# Nanobody variants against a Staphylococcus chromogenes UPF0758 domain-containing protein

Target sequence: MPRIKDLSPDEMPKERLLQNGAKSLSNTELIAILINTGSKGYSSIDIASRLLSYSQGLQSLKDLSLQELLSFDGIGQSKSTTLLAAFEIAHRINARTTSTQLVPIKNLIKLLKCFIMS

Starting nanobody (numbered sequentially, like the target): QVQLVETGGGLVQAGGSLRLSCAASGSSFRIYNTGWFRQAPGKEREFVATINWRDGSPYYADSVKGRFTISRDNGKNMVYLQMHSLKPEDTAIYYCAALIIIGGDPGLAVVYWGQGTQVTVSS

Computed backbone of the complex, before any changes:
Amino acid sequence: MPRIKDLSPDEMPKERLLQNGAKSLSNTELIAILINTGSKGYSSIDIASRLLSYSQGLQSLKDLSLQELLSFDGIGQSKSTTLLAAFEIAHRINARTTSTQLVPIKNLIKLLKCFIMS
Amino acid sequence: QVQLVETGGGLVQAGGSLRLSCAASGSSFRIYNTGWFRQAPGKEREFVATINWRDGSPYYADSVKGRFTISRDNGKNMVYLQMHSLKPEDTAIYYCAALIIIGGDPGLAVVYWGQGTQVTVSS
């Protein structure tokens, strides 16, 4: 018989990450982990779901302003700054130091060819 | 938040059939499996069956395999437990639950419980 454990909604995405790895999580669950805890009767999952529904996806979510984030029930300065920092980190990880955009390795090679040929 | 509401419990004769329904609502309930547990008087709550909303994959406790069928209706946000060949030992309060599967010796982590519905199987 399987063992039965109780989890809060705010604990569930973190537990799934620990058990099954980050790649097993939906975008909603990943955002919920960054939001950390619920607020105003909403779980972190509820807040993440509402954000992703508003932005119509993760790509547009990264483009929300601080003021837009603060307009959501349950998102204050702490949650909004955490999200903005996470998106800036993702931007920098995918960007080369000489470029203003996220760049795969093939684009780095293209940039180097431009430098050599000039 | 997720809400789970069970219906369909009742009194049935041994060898009979019964269908339980669980209405799921709320934000993001589909990230969980939805399943059924049961608790007989004086016993610990035990797993019965679970289903994944995305792919419909069912998983059953050995004690109910071949007799019970779990199914879902994504359009109505419903999960069903069709019970056949009922036995007196199936008598219990049946709970709908939102859960995830955890651990290497598979465990179940429940996040939301329903209120329960009584199933009584008489001899």
């Amino acid at each position: 018989m399987p063992r039965i454990k109780d989890l809060s909604p705010d604990e569930m995405p973190k537990e799934r990450l620990l058990q099954n790895g980050a790649k097993s999580l939906s975008n909603t669950e990943l955002i919920a982990i960054l939001i950390n805890t619920g607020s105003k009767g909403y779980s972190s999952i509820d807040i993440a779901s509402r954000l992703l529904s508003y932005s119509q996806g993760l790509q547009s979510l990264k483009d929300l302003s601080l003021q837009e984030l603060l307009s959501f029930d349950g998102i204050g300065q702490s949650k909004s700054t955490t999200l903005l920092a996470a998106f800036e980190i993702a931007h920098r990880i995918n960007a080369r130091t000489t470029s203003t955009q996220l760049v795969p390795i093939k684009n780095l090679i293209k940039l180097l060819k431009c430098f050599i040929m000039s | 938040q997720v809400q789970l509401v069970e219906t369909g419990g009742g009194l049935v004769q041994a060898g009979g059939s019964l269908r339980l329904s669980c209405a799921a609502s709320g934000s993001s309930f589909r990230i969980y499996n939805t399943g059924w547990f049961r608790q007989a008087p004086g016993k610990e709550r035990e797993f019965v069956a679970t289903i994944n909303w995305r792919d419909g994959s069912p998983y059953y406790a050995d004690s109910v395999k071949g007799r019970f069928t779990i199914s879902r209706d994504n359009g109505k946000n419903m999960v069903y437990l069709q019970m056949h060949s009922l036995k007196p030992e199936d008598t219990a309060i049946y709970y709908c639950a939102a859960l995830i599967i955890i651990g290497g010796d598979p465990g179940l982590a429940v996040v939301y419980w329903g209120q329960g519905t009584q199933v009584t199987v008489s001899s």

All structures and binding effects described here were computed, and none was measured.

## CDR1 and the CDR3 strand

Versus the starting design, Ile31→Gln/Ala109→Asp was predicted to bind worse. In CDR1, Ile31 had packed against target Met12, Glu29 and Ile45, its backbone hydrogen-bonding to Arg16. In CDR3, Ala109 had rested on target Leu7. The variant docked differently: Gln31 met target Arg50, Ser71 and Phe72, while Asp109 found no stable partner. Polar groups probably suited the original nonpolar contacts poorly, though neither change was tested alone.

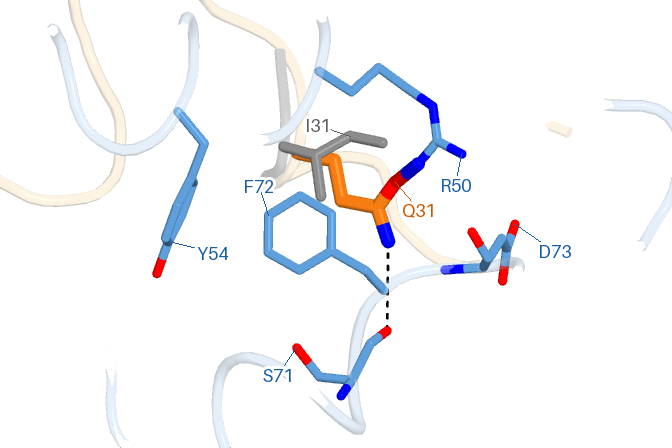
Ile31→Gln near target Arg50, Ser71 and Phe72, with the old binder overlaid on the new pose (old side chain gray, new one orange, target residues blue). In every panel, a dashed line is a polar contact in that particular model; the text counts only contacts that most of the models share.

When Ser27→Arg/Leu108→Ala was modeled, the complex was strongly destabilized. In CDR1, Arg27 traded serine's hydrogen bond to target Ser49 for packing on Tyr42 and a salt bridge with Asp46. In CDR3, Ala108 kept the backbone pairing with target Arg3 and Lys5 but lost leucine's contact with Pro2. Either loss may have outweighed the new salt bridge.

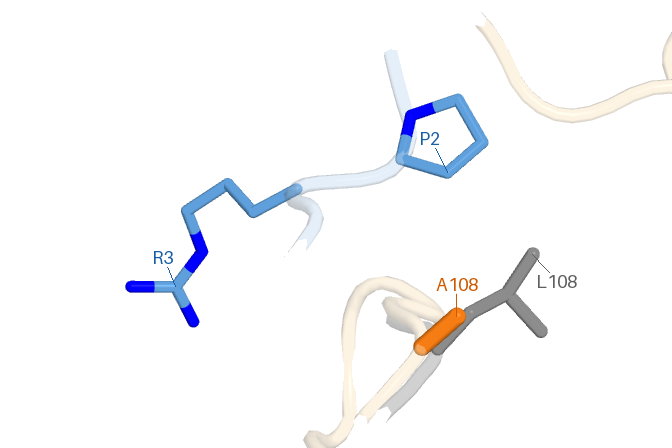
Leu108→Ala beside target Pro2 and Arg3.

Following Tyr112→His, the complex showed severely impaired binding in the prediction. Tyr112, at the end of CDR3, had lain against target Pro9, and the variant could not be placed reliably. Aromatic rings stack well on proline, and the smaller, more polar histidine may have been a poor substitute.

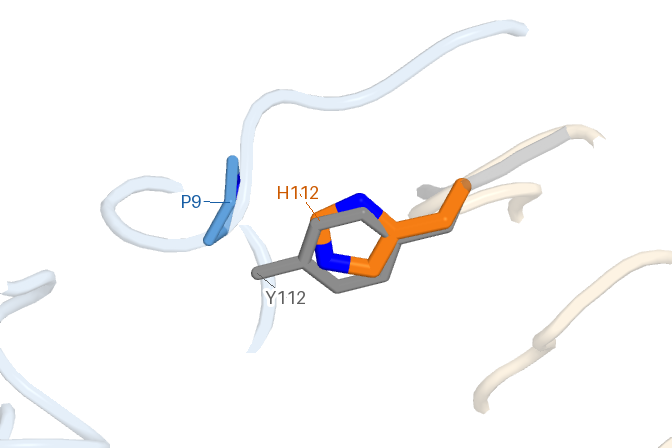
Tyr112→His beside target Pro9, with the variant overlaid on the earlier pose.

## The CDR3 flanks and neighboring CDR1 residues

Under Ile100→Leu, predicted binding was far worse. Ile100, early in CDR3, had nestled among target Leu7, Met12, Glu15 and Arg16, and the variant had no dependable pose. Leucine is equally large and hydrophobic but branches farther from the backbone, which suggested that shape mattered here.

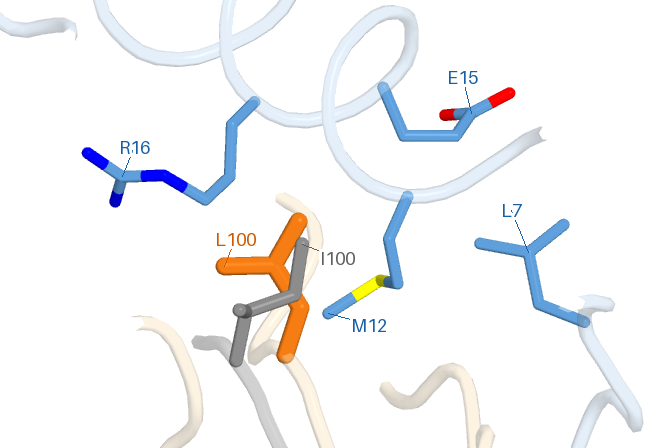
Ile100→Leu among target Leu7, Met12, Glu15 and Arg16.

Versus the working design, still the starting sequence, Asp105→Glu/Val110→Pro was expected to bind much worse. In CDR3, Asp105 had lacked a lasting target contact, whereas Val110 had paired backbone to backbone with target Lys5 and Leu7. No trustworthy pose emerged. Proline lacks the amide hydrogen used in strand pairing, making it the likelier cause, although the changes were not separated.

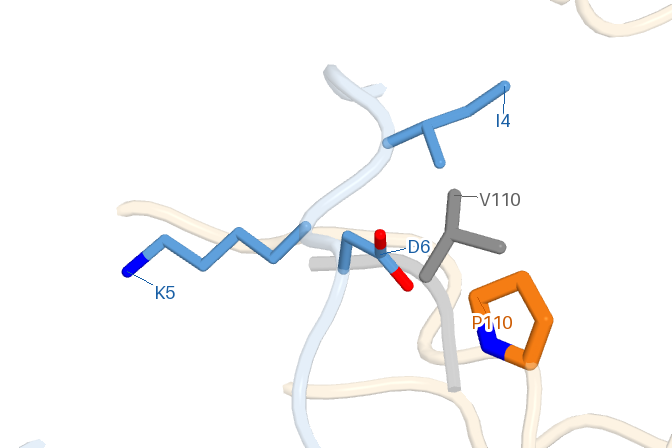
Val110→Pro alongside target Ile4, Lys5 and Asp6.

When Tyr32→Ile/Gly103→Leu was modeled, the complex was greatly destabilized. Tyr32 in CDR1 had packed on target Met12, and the backbone of Gly103 in CDR3 had hydrogen-bonded to target Gln19. The variant's placement was uncertain. Losing either the aromatic ring or glycine's flexibility could have been responsible.

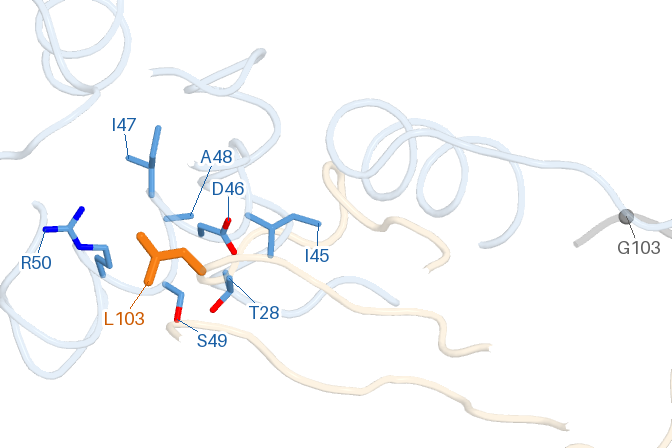
Gly103→Leu, with the variant overlaid on the earlier pose and target residues including Thr28, Ile45, Asp46 and Ser49 drawn.

Following Ile100→Phe, computed binding was heavily impaired, and no convincing pose remained. The rigid ring was probably too bulky for the space isoleucine had filled between target Leu7, Met12, Glu15 and Arg16.

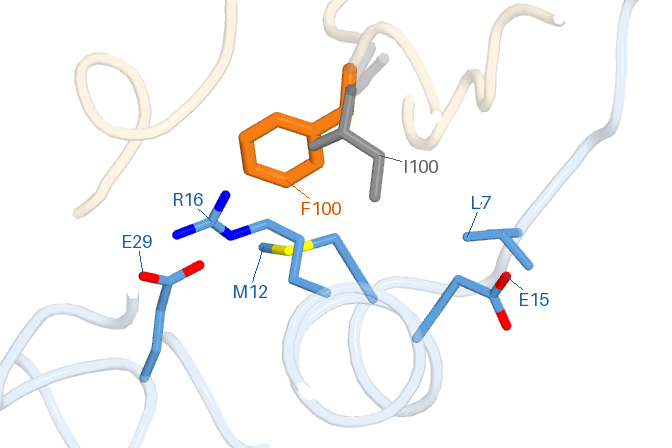
Ile100→Phe among target Leu7, Met12, Glu15, Arg16 and Glu29.

Under Tyr32→Asn, predicted binding was much worse, with no reliable docking. A short polar amide would cover target Met12 poorly compared with tyrosine's ring. Loss of that ring could also have explained the earlier variant containing Ile32.

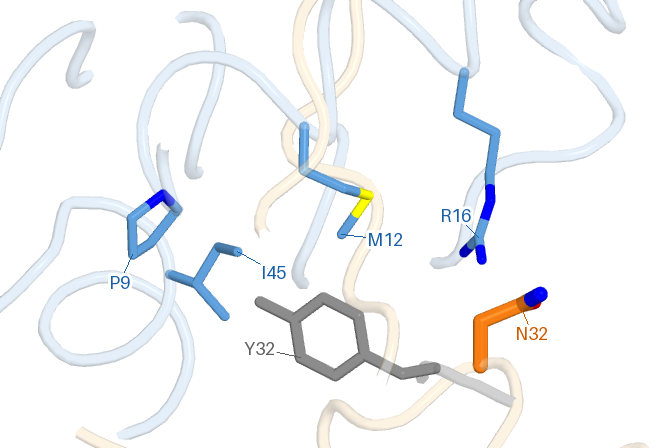
Tyr32→Asn near target Pro9, Met12, Arg16 and Ile45, with the variant overlaid on the earlier pose.

Versus the working design, Ser27→Thr/Val110→Ala was predicted to bind far worse. Ser27 had hydrogen-bonded to target Ser49, and Val110 had paired with target Lys5 and Leu7. The variant had no credible pose, even though threonine retains a hydroxyl and alanine can form the same backbone bonds. The extra methyl at position 27 or alanine's weaker strand preference may have mattered.

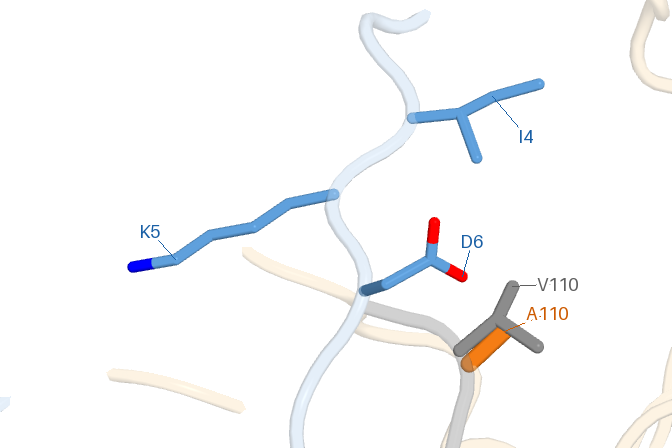
Val110→Ala alongside target Ile4, Lys5 and Asp6, with the variant overlaid on the earlier pose.

When Ile100→Tyr was modeled, the complex was again sharply destabilized and its arrangement uncertain. Taken with the leucine and phenylalanine variants, this suggested that the site around target Met12 and Arg16 required isoleucine's compact, β-branched shape.

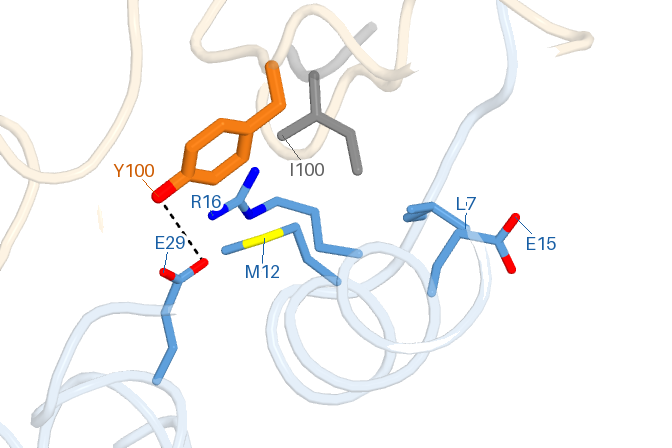
Ile100→Tyr among target Leu7, Met12, Glu15, Arg16 and Glu29.

## The CDR3 tip and CDR1

Following Ile102→Leu/Gly103→Phe, the complex showed improved binding in the prediction, and this variant became the working design. Ile102 had packed on target Lys5 and Gln19, whereas Leu102 packed on Glu15 and Gln19. Phe103 lay against target Asn20, and the backbone hydrogen bond at this position moved from Gln19 to Asn20. Binder Ile101 also gained a backbone bond to Asn20, while framework Phe47 lost contact with target Pro2. The loop seemed to sit better against this helical patch, though the gain could not be assigned to either change.

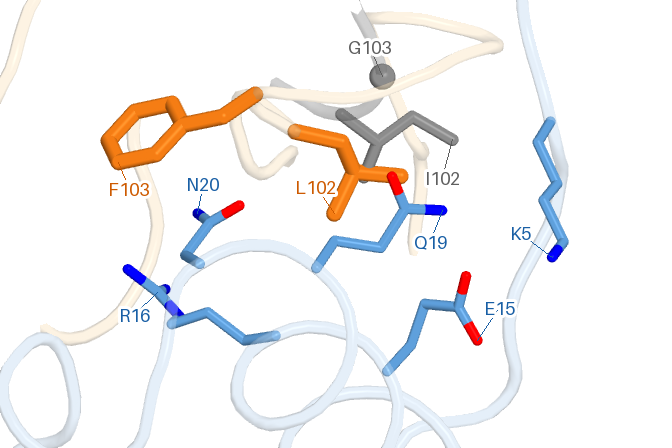
Ile102→Leu/Gly103→Phe near target Lys5, Glu15, Gln19 and Asn20.

Under Ser28→Val, computed binding was far worse. In the new working design, this CDR1 serine had hydrogen-bonded to target Ser49. Valine has no hydroxyl and adds branched bulk, either of which might explain why the variant could not be docked with confidence.

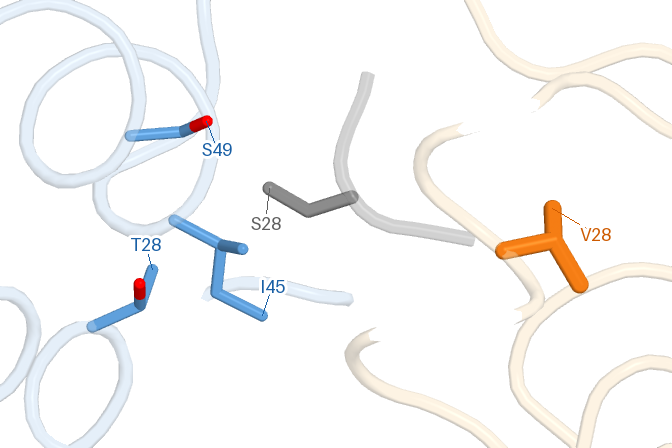
Binder Ser28→Val near target Thr28, Ile45 and Ser49, with the variant overlaid on the earlier pose.

Versus the working design, Gly107→Leu was predicted to bind about equally well. Gly107 in CDR3 had only grazed target Arg3. Leu107 packed on Arg3 and Lys5, and binder Phe47 regained its contact with Pro2. The added contacts did not explain the flat result, and the change was not kept.

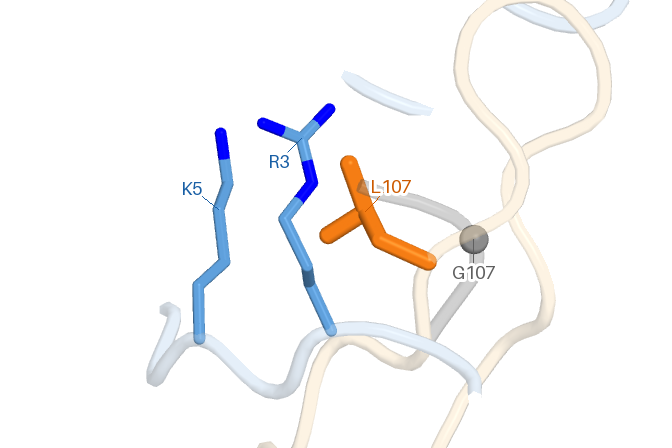
Gly107→Leu beside target Arg3 and Lys5.

When Ile31→Ala was modeled, the complex was destabilized. Ala31 kept the backbone hydrogen bond to target Arg16 but lost the packing isoleucine had made in the working design against target Thr28 and Glu29. Binder Ser28 gained a hydrogen bond to target Asp46, apparently too little to compensate. Together with the Gln31 variant, this pointed to a need for nonpolar bulk here.

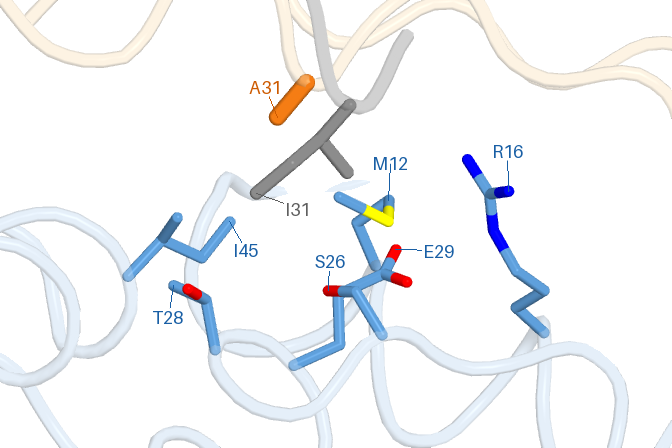
Ile31→Ala near target Met12, Arg16, Thr28, Glu29 and Ile45.

Following Phe103→Leu, predicted binding improved, and the change was kept. Like phenylalanine, Leu103 packed on target Asn20 and hydrogen-bonded to it through the backbone. Binder Gly104 gained a backbone-to-backbone bond with target Gln19, and Phe47 returned to Pro2. The smaller side chain may have let the loop settle closer. Leucine's success here also suggested that Tyr32→Ile had driven the earlier Tyr32→Ile/Gly103→Leu loss, although that variant still had Ile102.

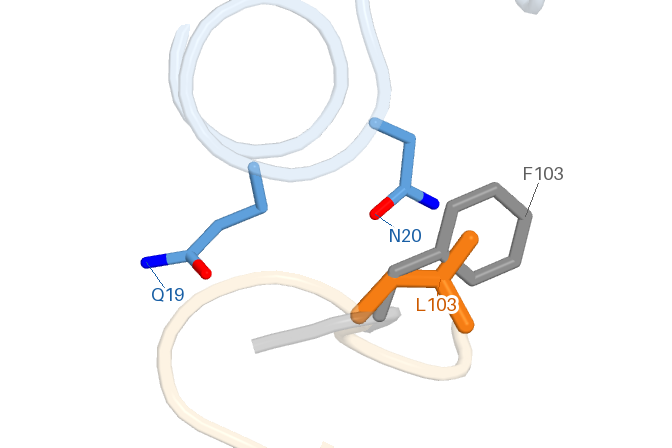
Phe103→Leu beside target Gln19 and Asn20.

## The whole interface

The best design carried Ile102→Leu/Gly103→Leu. It had a confidently modeled interface and was predicted to bind far better than the starting nanobody.

Final sequence: QVQLVETGGGLVQAGGSLRLSCAASGSSFRIYNTGWFRQAPGKEREFVATINWRDGSPYYADSVKGRFTISRDNGKNMVYLQMHSLKPEDTAIYYCAALIILLGDPGLAVVYWGQGTQVTVSS

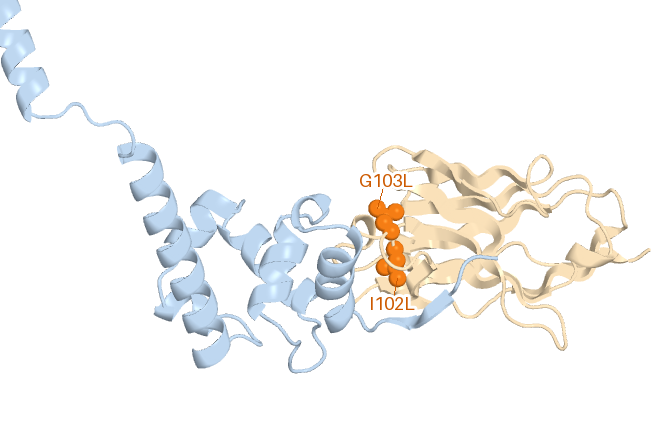
The final complex, with the target pale blue, the binder pale orange and the side chains that differ from the start shown as orange spheres.

The predictions favored a binder whose CDR3 paired with the target's N-terminal segment from Arg3 to Leu7, using the backbones of Leu108 and Val110. Nonpolar and aromatic side chains carried much of the rest: binder Ile100 on target Met12 and Arg16, Tyr32 on Met12, Ile31 on Met12, Glu29 and Ile45, and Tyr112 on Pro9. Small hydroxyl side chains, binder Ser27 and Ser28, suited target Ser49. The gains came at the CDR3 tip, where leucines at 102 and 103 accompanied backbone hydrogen bonds to target Gln19 and Asn20.

The models disfavored leucine or aromatic rings at binder position 100, alanine at 31, asparagine at 32, histidine at 112 and valine at 28. Changes at 27 and 108–110 also looked risky, though they were tested only in pairs. Extra contacts alone, as with leucine at 107, did not guarantee better predicted binding.